Mutations in a minibinder against a prephenate/arogenate dehydrogenase domain

The target was a prephenate/arogenate dehydrogenase domain-containing protein from Atribacterota, and the sequence used may represent only one of its domains. The binding site ran from a glycine-rich loop onto neighbouring strands. The binder was a helical miniprotein of 69 residues. All structures and effects on binding described here were computed rather than measured, and they may be mistaken.

Target sequence: MTYSIAIIGLGLMGSSLACDLSQWTKKISITGYDIDEETNRFCFQKGIVDRIAESPQLAVKGSDLVFIATPVRVIPKIYSDIHSYLLPQAMVFDLGSTRQWVFNHLIPAPDKNLYCGFHPMGGGADGGARFAQQRLFKGRPLLVTPYRPFKDGEKDLIEEIAKCLESQVFF

Starting binder: QRYFSPEARALVEKILQATADKDKKKKRKYLKKLVKYFAKRGIHFSDDDQEILMEFSIELFEQFIKVFQ

Predicted structure:
């Protein structure tokens, strides 16, 4: 079985996430989307993602895992645009640093799908790095904040992802 | 690797005490010093990360610090 992963926002965080997820022991397919066409072309040509979608909605359609790696102010708009395209079992993450504000601005409020903060701390602040860095998340605290209590298997899957990234997860 | 010298432990204790006292000025003062301590050792926290840490309870801050022990 192949996990379909959507990554919306292919700046430093999103492209680095794509690179590190390629090391996962599960079979995966990564669909990326960024508003910047040059960024999309670069990530596809370098093999950072397996395909580029024409829109955030098309990126998440059919995806099991969705990562929103856009600037924090954009996250609620992205969520509003994609929510009706999510698979029933899809899990949605954002990499934003402002947790309560994002949760308070999600429209509609997450219901069926798990929505979860997925914020790496303690690194990546040096803006001079190129796109996509290998092991950007390694050895860093990964703050995971679910919108609702975890259901069976959700936390275990997130811990698997964190192990793939070599991050130190805490809830 | 050991990131926890007596200096770092002292800063953590002062941050915990300031949190218990609900003294945001002292908490931010010592948190900035701890952030500089980590920065000298290659671990960088953004301004947004620092604001997140300012909102941590004592219990959550203790859990966070265990990551670096």
């Amino acid at each position: 079985m192949t996990y379909s992963i959507a990554i919306i926002g292919l700046g430093l965080m999103g492209s680095s996430l794509a690179c590190d997820l390629s090391q996962w022991t599960k079979k995966i397919s990564i669909t990326g989307y960024d508003i910047d066409e040059e960024t999309n072309r670069f990530c596809f040509q370098k093999g950072i993602v397996d395909r580029i979608a024409e829109s955030p909605q098309l990126a998440v359609k059919g995806s099991d895992l969705v990562f929103i790696a856009t600037p924090v102010r954009v996250i609620p708009k992205i969520y509003s645009d994609i929510h009706s395209y999510l698979l029933p079992q899809a899990m949605v993450f954002d990499l934003g640093s402002t947790r309560q504000w994002v949760f308070n601005h999600l429209i509609p409020a997450p219901d069926k799908n798990l929505y979860c903060g997925f914020h790496p701390m303690g690194g990546g602040a040096d803006g001079g790095a190129r796109f996509a860095q290998q092991r950007l998340f390694k050895g860093r605290p990964l703050l995971v904040t679910p919108y609702r209590p975890f259901k069976d298997g959700e936390k275990d899957l997130i811990e698997e992802i964190a192990k793939c990234l070599e991050s130190q997860v805490f809830f | 690797q050991r990131y926890f010298s007596p200096e770092a432990r002292a800063l953590v204790e002062k941050i915990l005490q300031a949190t218990a006292d609900k003294d945001k000025k002292k908490k931010r003062k010592y948190l900035k010093k701890l952030v500089k301590y980590f920065a000298k050792r290659g671990i960088h926290f953004s301004d947004d990360d620092q604001e997140i840490l300012m909102e941590f309870s004592i219990e959550l801050f203790e859990q966070f610090i265990k990551v670096f022990q």

In the starting model, binder residues Ile43, His44 and Phe45 lay along the target loop formed by Met121, Gly122 and Gly123. The binder's third helix met target Ser97, His119 and Met121, while its fourth helix rested on target Pro141, Gln168 and Phe170. Each round mutated the current lead, initially this starting design, and was compared with it.

Round 1 tested F45N+L53Y. Binder Phe45 had rested against target Met121 and Gly122, and Leu53, in the binder's third helix, had also touched Met121. The predicted effect was negative. The variant could not be placed reliably on the target. Losing the aromatic ring or crowding the methionine with a tyrosine could each have been responsible.

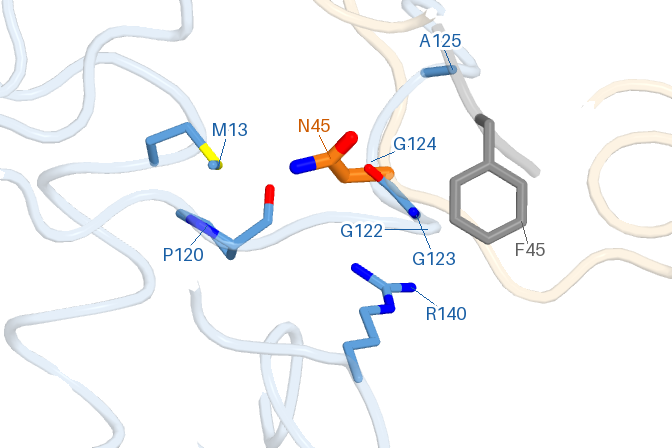
F45N near target Gly122, Gly123 and Arg140, with the old side chain in gray, the new one in orange and target residues in blue. In every panel, a dashed line is a polar contact in that particular model; the description keeps to bonds found in a majority of the models.

Round 2 made the single mutation D48R in the third helix, where the aspartate had touched target Ser97 and hydrogen bonded to it. The predicted effect was neutral, and the lead was unchanged. Arginine still lay against Ser97 but made no hydrogen bond, suggesting that neither that bond nor the negative charge was essential in this design.

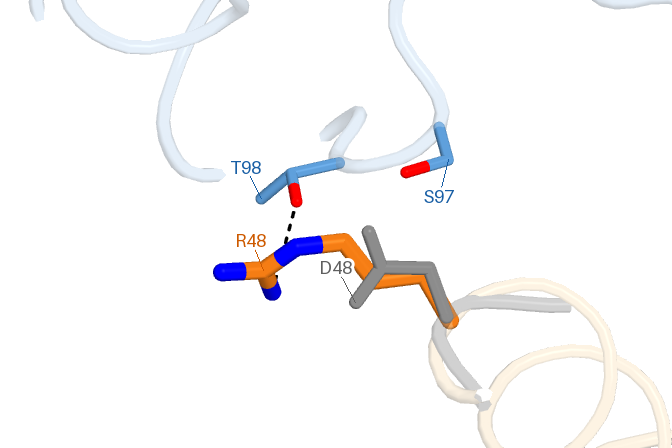
D48R beside target Ser97 and Thr98.

Round 3 combined D49M+F68I. Asp49, in the binder's third helix, had hydrogen bonded to target His119 and the backbone of Gly122 while touching Met121. Binder Phe68, in the fourth helix, had leaned on target Pro141. The pair was predicted to destabilize the complex, and no dependable binding arrangement emerged. Methionine cannot reproduce a carboxylate's hydrogen bonds, which was a plausible cause, although the smaller residue at position 68 may have contributed.

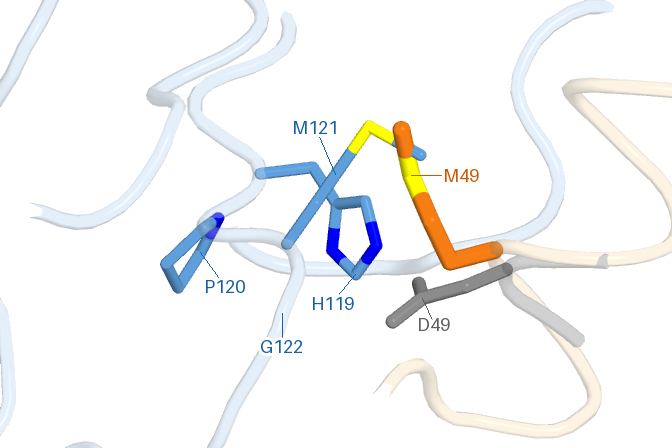
D49M with target His119, Met121 and Gly122.

In round 4, I52Y+L60Y replaced a third-helix isoleucine that touched target Ser97 and Met121 and a fourth-helix leucine that touched target Phe170. Predicted stability stayed about the same, so neither mutation was kept. Binder Tyr52 reached target Arg99 and Leu143 instead, and Tyr60 held the Phe170 contact while hydrogen bonding to the backbone of target Phe171. Binder His44 gained a backbone hydrogen bond with target Gly122, but binder Leu53 lost touch with Met121. The gains and losses may have offset each other.

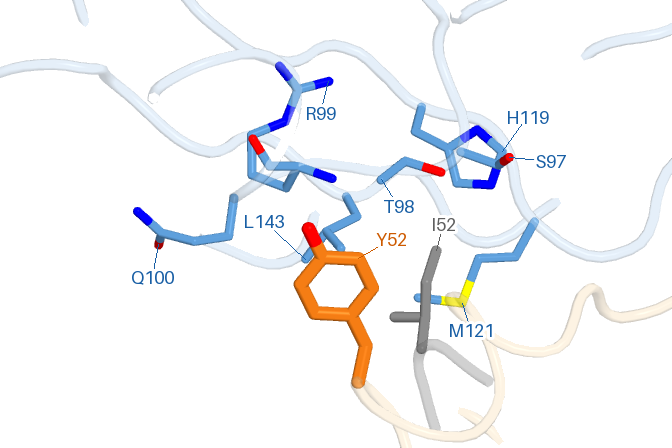
I52Y among target Ser97, Arg99, Met121 and Leu143.

Round 5 tried F56I+L60W. Binder Phe56, in the loop after the third helix, had no lasting contact with the target, while Leu60 sat against target Phe170. The pair was predicted to make little difference and was set aside. Ile56 made no lasting contact either, and Trp60 only grazed target Phe170 and Phe171, so the large ring apparently added no useful packing.

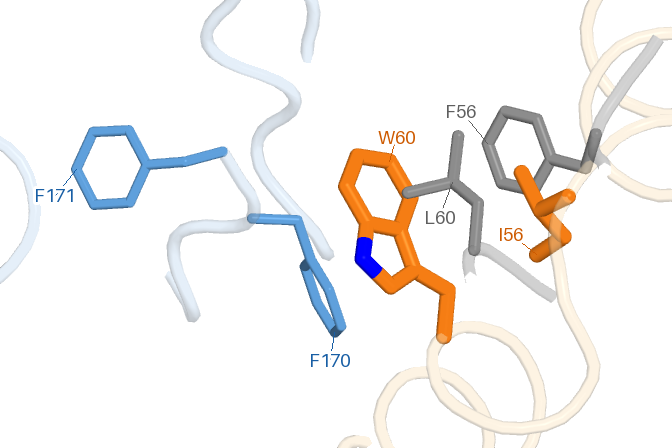
F56I+L60W with target Phe170 and Phe171.

Round 6 paired F45N+D48Q, changing the ring that covered target Met121 and Gly122 and the aspartate bonded to target Ser97. This was predicted to destabilize the complex. The binder's position became uncertain. Since position 48 had accepted arginine and F45N had also featured in round 1, loss of the ring was the likelier cause, though it was not isolated.

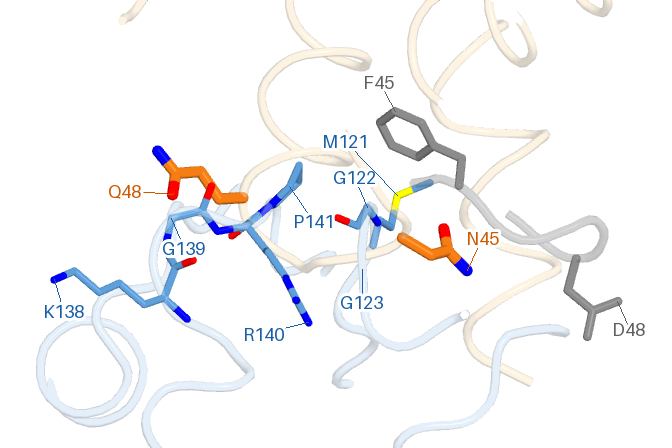
F45N+D48Q with target Met121, Gly122 and Pro141.

Round 7 introduced D49P alone, replacing the aspartate that bonded to target His119 and the Gly122 backbone. The mutation had a negative predicted effect and left no trustworthy model of the interface. Proline removes the carboxylate and can also distort a helix, so either consequence could have mattered.

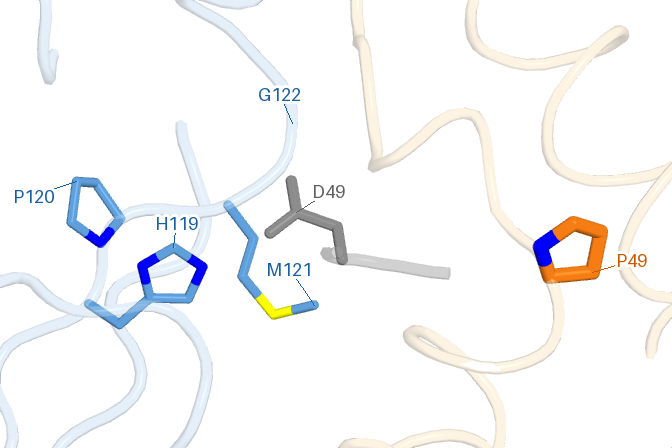
D49P next to target His119, Met121 and Gly122.

Round 8 placed Q50L+I52L in the third helix. Binder Gln50 had made no regular target contact, and Ile52 had touched target Ser97 and Met121. The pair was predicted to stabilize the complex greatly, and the variant became the current lead. Leu50 stayed off the interface, and Leu52 only brushed target Ser97, Arg99 and His119, but binder Phe56 now settled against target Met121. Leucine suits helices better than the beta-branched isoleucine, so the helix and following loop may have seated more favorably. The leucines' own contacts did not explain the gain, and neither could be credited alone.

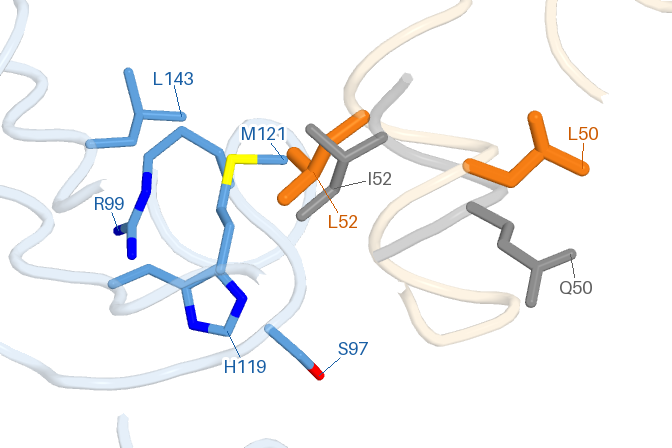
Q50L+I52L with target Ser97, Arg99, His119 and Met121.

Round 9 applied F45T to the new lead, at the loop position lying over target Met121 and Gly122. The predicted effect was strongly negative, with no well-defined binding position. This single mutation isolated the importance of binder Phe45. A small, polar threonine probably could not replace a flat ring spread across a methionine and the exposed backbone of a glycine.

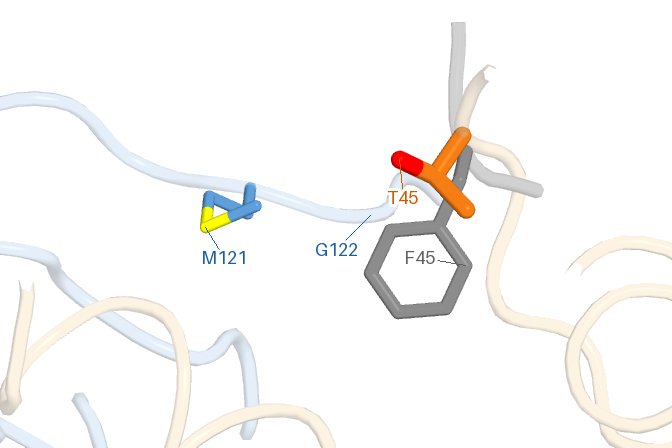
F45T beside target Met121 and Gly122.

Round 10 tested D48Q+Q63L. Binder Asp48 had bonded to target Ser97, and Gln63, in the binder's fourth helix, had lain against target Phe170. Together the mutations were predicted to destabilize the complex severely. No reliable contacts were available to explain why. The earlier tolerance of arginine at position 48 pointed tentatively toward Q63L, but that result came from a different lead and a different side chain.

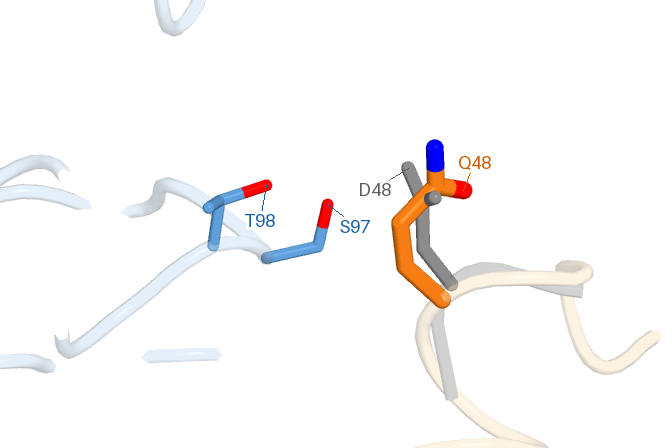
D48Q near target Ser97 and Thr98.

Round 11 made I43M in the binder loop, where the isoleucine by then only skimmed target Gly122 and Gly123. The predicted effect was positive, and I43M joined Q50L+I52L in the current lead. Methionine nestled against target Gly122 and Pro141, and binder His44 picked up a contact with target Gly124. The longer, unbranched side chain probably reached nonpolar surface that isoleucine could not.

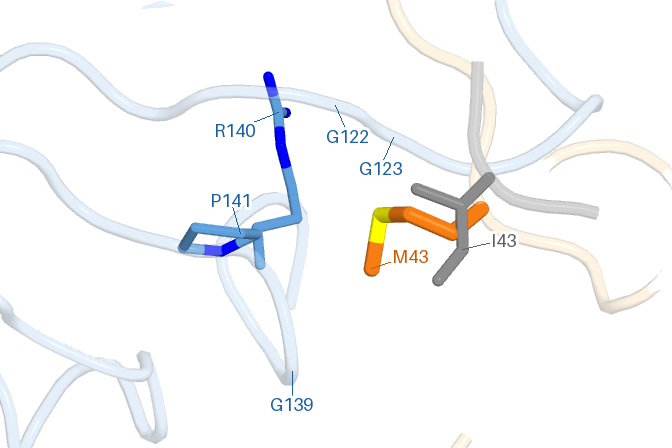
I43M with target Gly122, Gly123 and Pro141.

In round 12, F45I exchanged the ring on target Met121 and Gly122 for an aliphatic side chain. A large destabilization of the complex was predicted, and the binder could not be positioned with confidence. Taken with the threonine result, this suggested that hydrophobicity alone was insufficient and that the ring's size and shape mattered, although both replacements were also beta-branched.

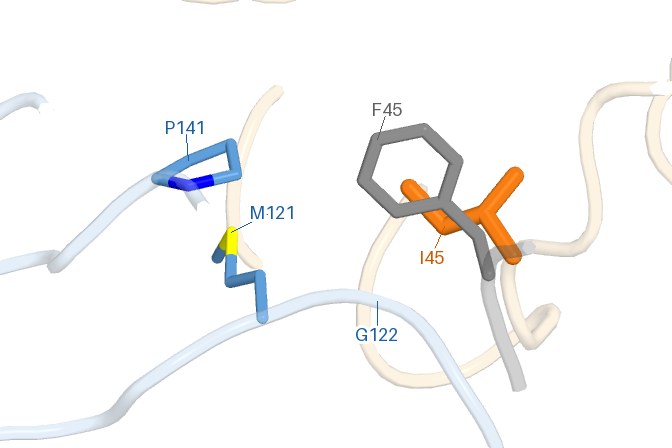
F45I near target Met121, Gly122 and Pro141.

Round 13 brought D48E+L53Q into the third helix, where Asp48 had bonded to target Ser97 and Leu53 had touched target Met121. The predicted effect was large and negative. The interface was too uncertain to read. A polar glutamine may have suited the hydrophobic cluster around Met121 poorly, but the longer acid at position 48 could not be ruled out.

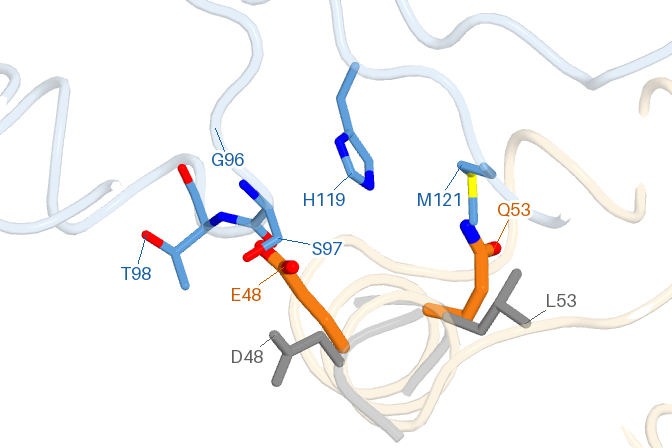
D48E+L53Q with target Ser97, His119 and Met121.

Round 14 altered the fourth helix with L60V+F64Y. Binder Leu60 had contacted target Leu143 and Phe170, and binder Phe64 had sat among target Met121, Pro141 and Phe170. The pair was predicted to destabilize the complex greatly and yielded no credible binding arrangement. Valine may have been too short where larger residues had been tolerated, or the tyrosine hydroxyl may have been buried without a partner.

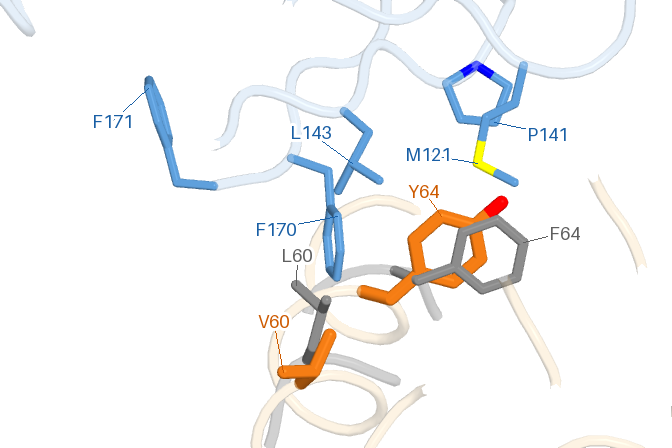
L60V+F64Y among target Met121, Pro141, Leu143 and Phe170.

Round 15 combined L53D+F56Y. Binder Leu53 had touched target Met121, and binder Phe56 by this stage spanned target Met121, Leu143 and Phe170. The combination had a strongly negative predicted effect, and its placement on the target was unresolved. Both mutations added polarity to a nonpolar patch. Burying the aspartate's charge was probably costly, though the hydroxyl may also have played a part.

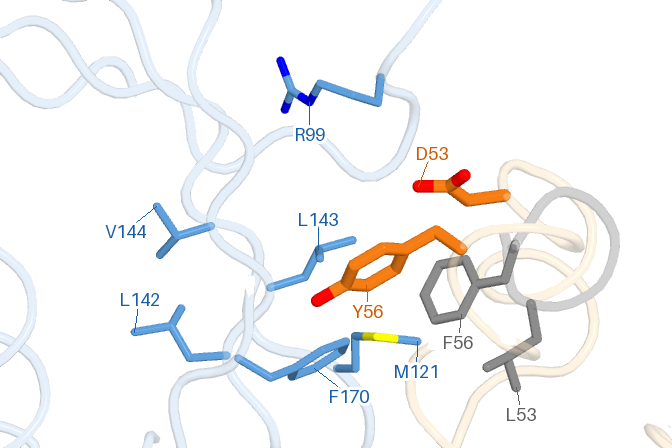
L53D+F56Y with target Met121, Leu143 and Phe170.

Round 16 tried F56M+V67A. Binder Phe56 had covered target Met121, Leu143 and Phe170, while Val67, in the binder's fourth helix, had met target Pro141, Gln168 and Phe170. The complex was predicted to be much less stable. Met56 retained the Met121 and Phe170 contacts but lost Leu143, and Ala67 reached only Gln168. Thinner hydrophobic coverage was the likely reason, with each mutation's share unknown.

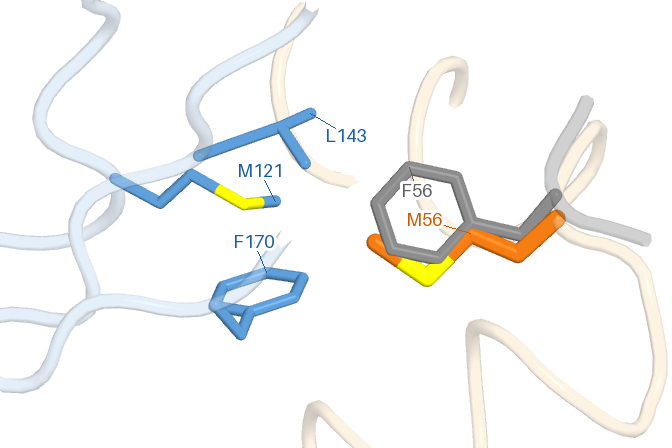
F56M beside target Met121, Leu143 and Phe170.

Round 17 tested Q1S+S57D, at the binder's amino terminus and in its loop next to Phe56. Neither original residue had touched the target consistently. The pair was predicted to stabilize the complex, and both mutations entered the current lead. The new residues made no persistent contacts either, and binder Leu52 lost a contact it had by then made with target Leu143. The contacts did not account for the gain. One possibility was that aspartate steadied the start of the fourth helix.

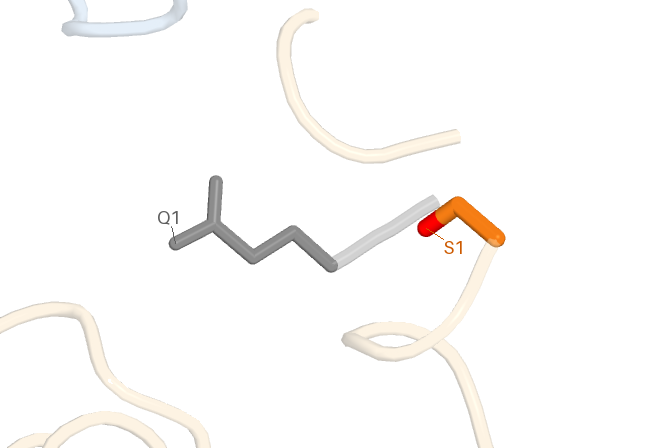
Q1S on the binder, with no target residue near enough to be drawn.

Round 18 paired D49P+F56R. Binder Asp49 had bonded to target His119 and Gly122, and binder Phe56 had lain across target Met121, Leu143 and Phe170. The predicted effect was strongly negative, and no reliable complex was obtained. D49P had already been unfavorable alone, and a charged arginine in the hydrophobic patch may have added to the penalty.

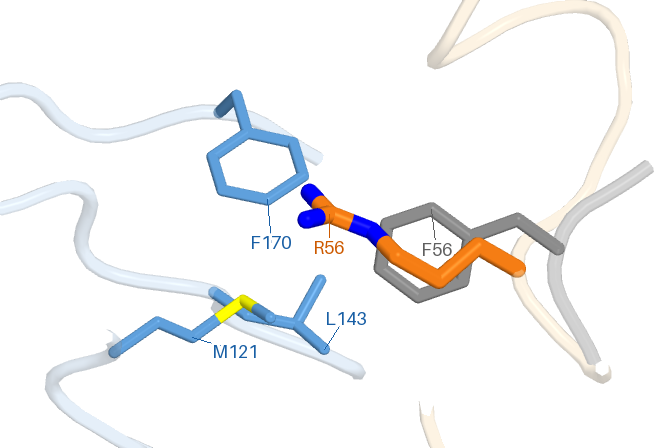
F56R near target Met121, Leu143 and Phe170.

The best design overall was the lead from round 17, carrying Q1S+I43M+Q50L+I52L+S57D. It was predicted to form a far more stable complex than the starting design, and its interface was modelled with confidence.

Final binder: SRYFSPEARALVEKILQATADKDKKKKRKYLKKLVKYFAKRGMHFSDDDLELLMEFDIELFEQFIKVFQ

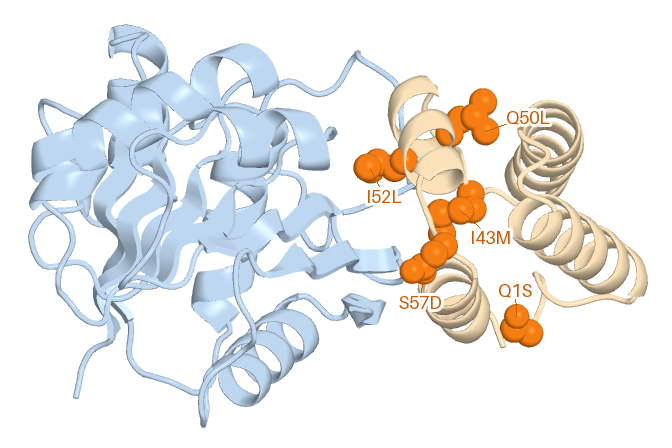
The whole final complex, with the target in pale blue, the binder in pale orange and side chains that differ from the start as orange spheres.

Overall, the predictions favored a binder that covered target Met121, Pro141, Leu143 and Phe170 with closely fitting nonpolar side chains. Binder Leu53, Phe56, Leu60, Phe64, Val67 and Phe68 supplied that surface, with Gln63 alongside. Against the target's glycine-rich loop, they favored phenylalanine at binder position 45 and a flexible methionine at 43, with the His44 backbone bonded to target Gly123. Aspartate was preferred at binder position 49, where it bonded to target His119 and the Gly122 backbone, whereas Asp48 could give way to arginine in the starting design. The pairs Q50L+I52L and Q1S+S57D were also favored despite making little direct contact.

The predictions argued most clearly against smaller residues at position 45 and proline at 49. On the less direct evidence of paired mutations, they also disfavored added polarity or charge at 53, 56 and 64, smaller side chains at 60, 67 and 68, leucine at 63, and removal of the ring at 56 once it had engaged the target.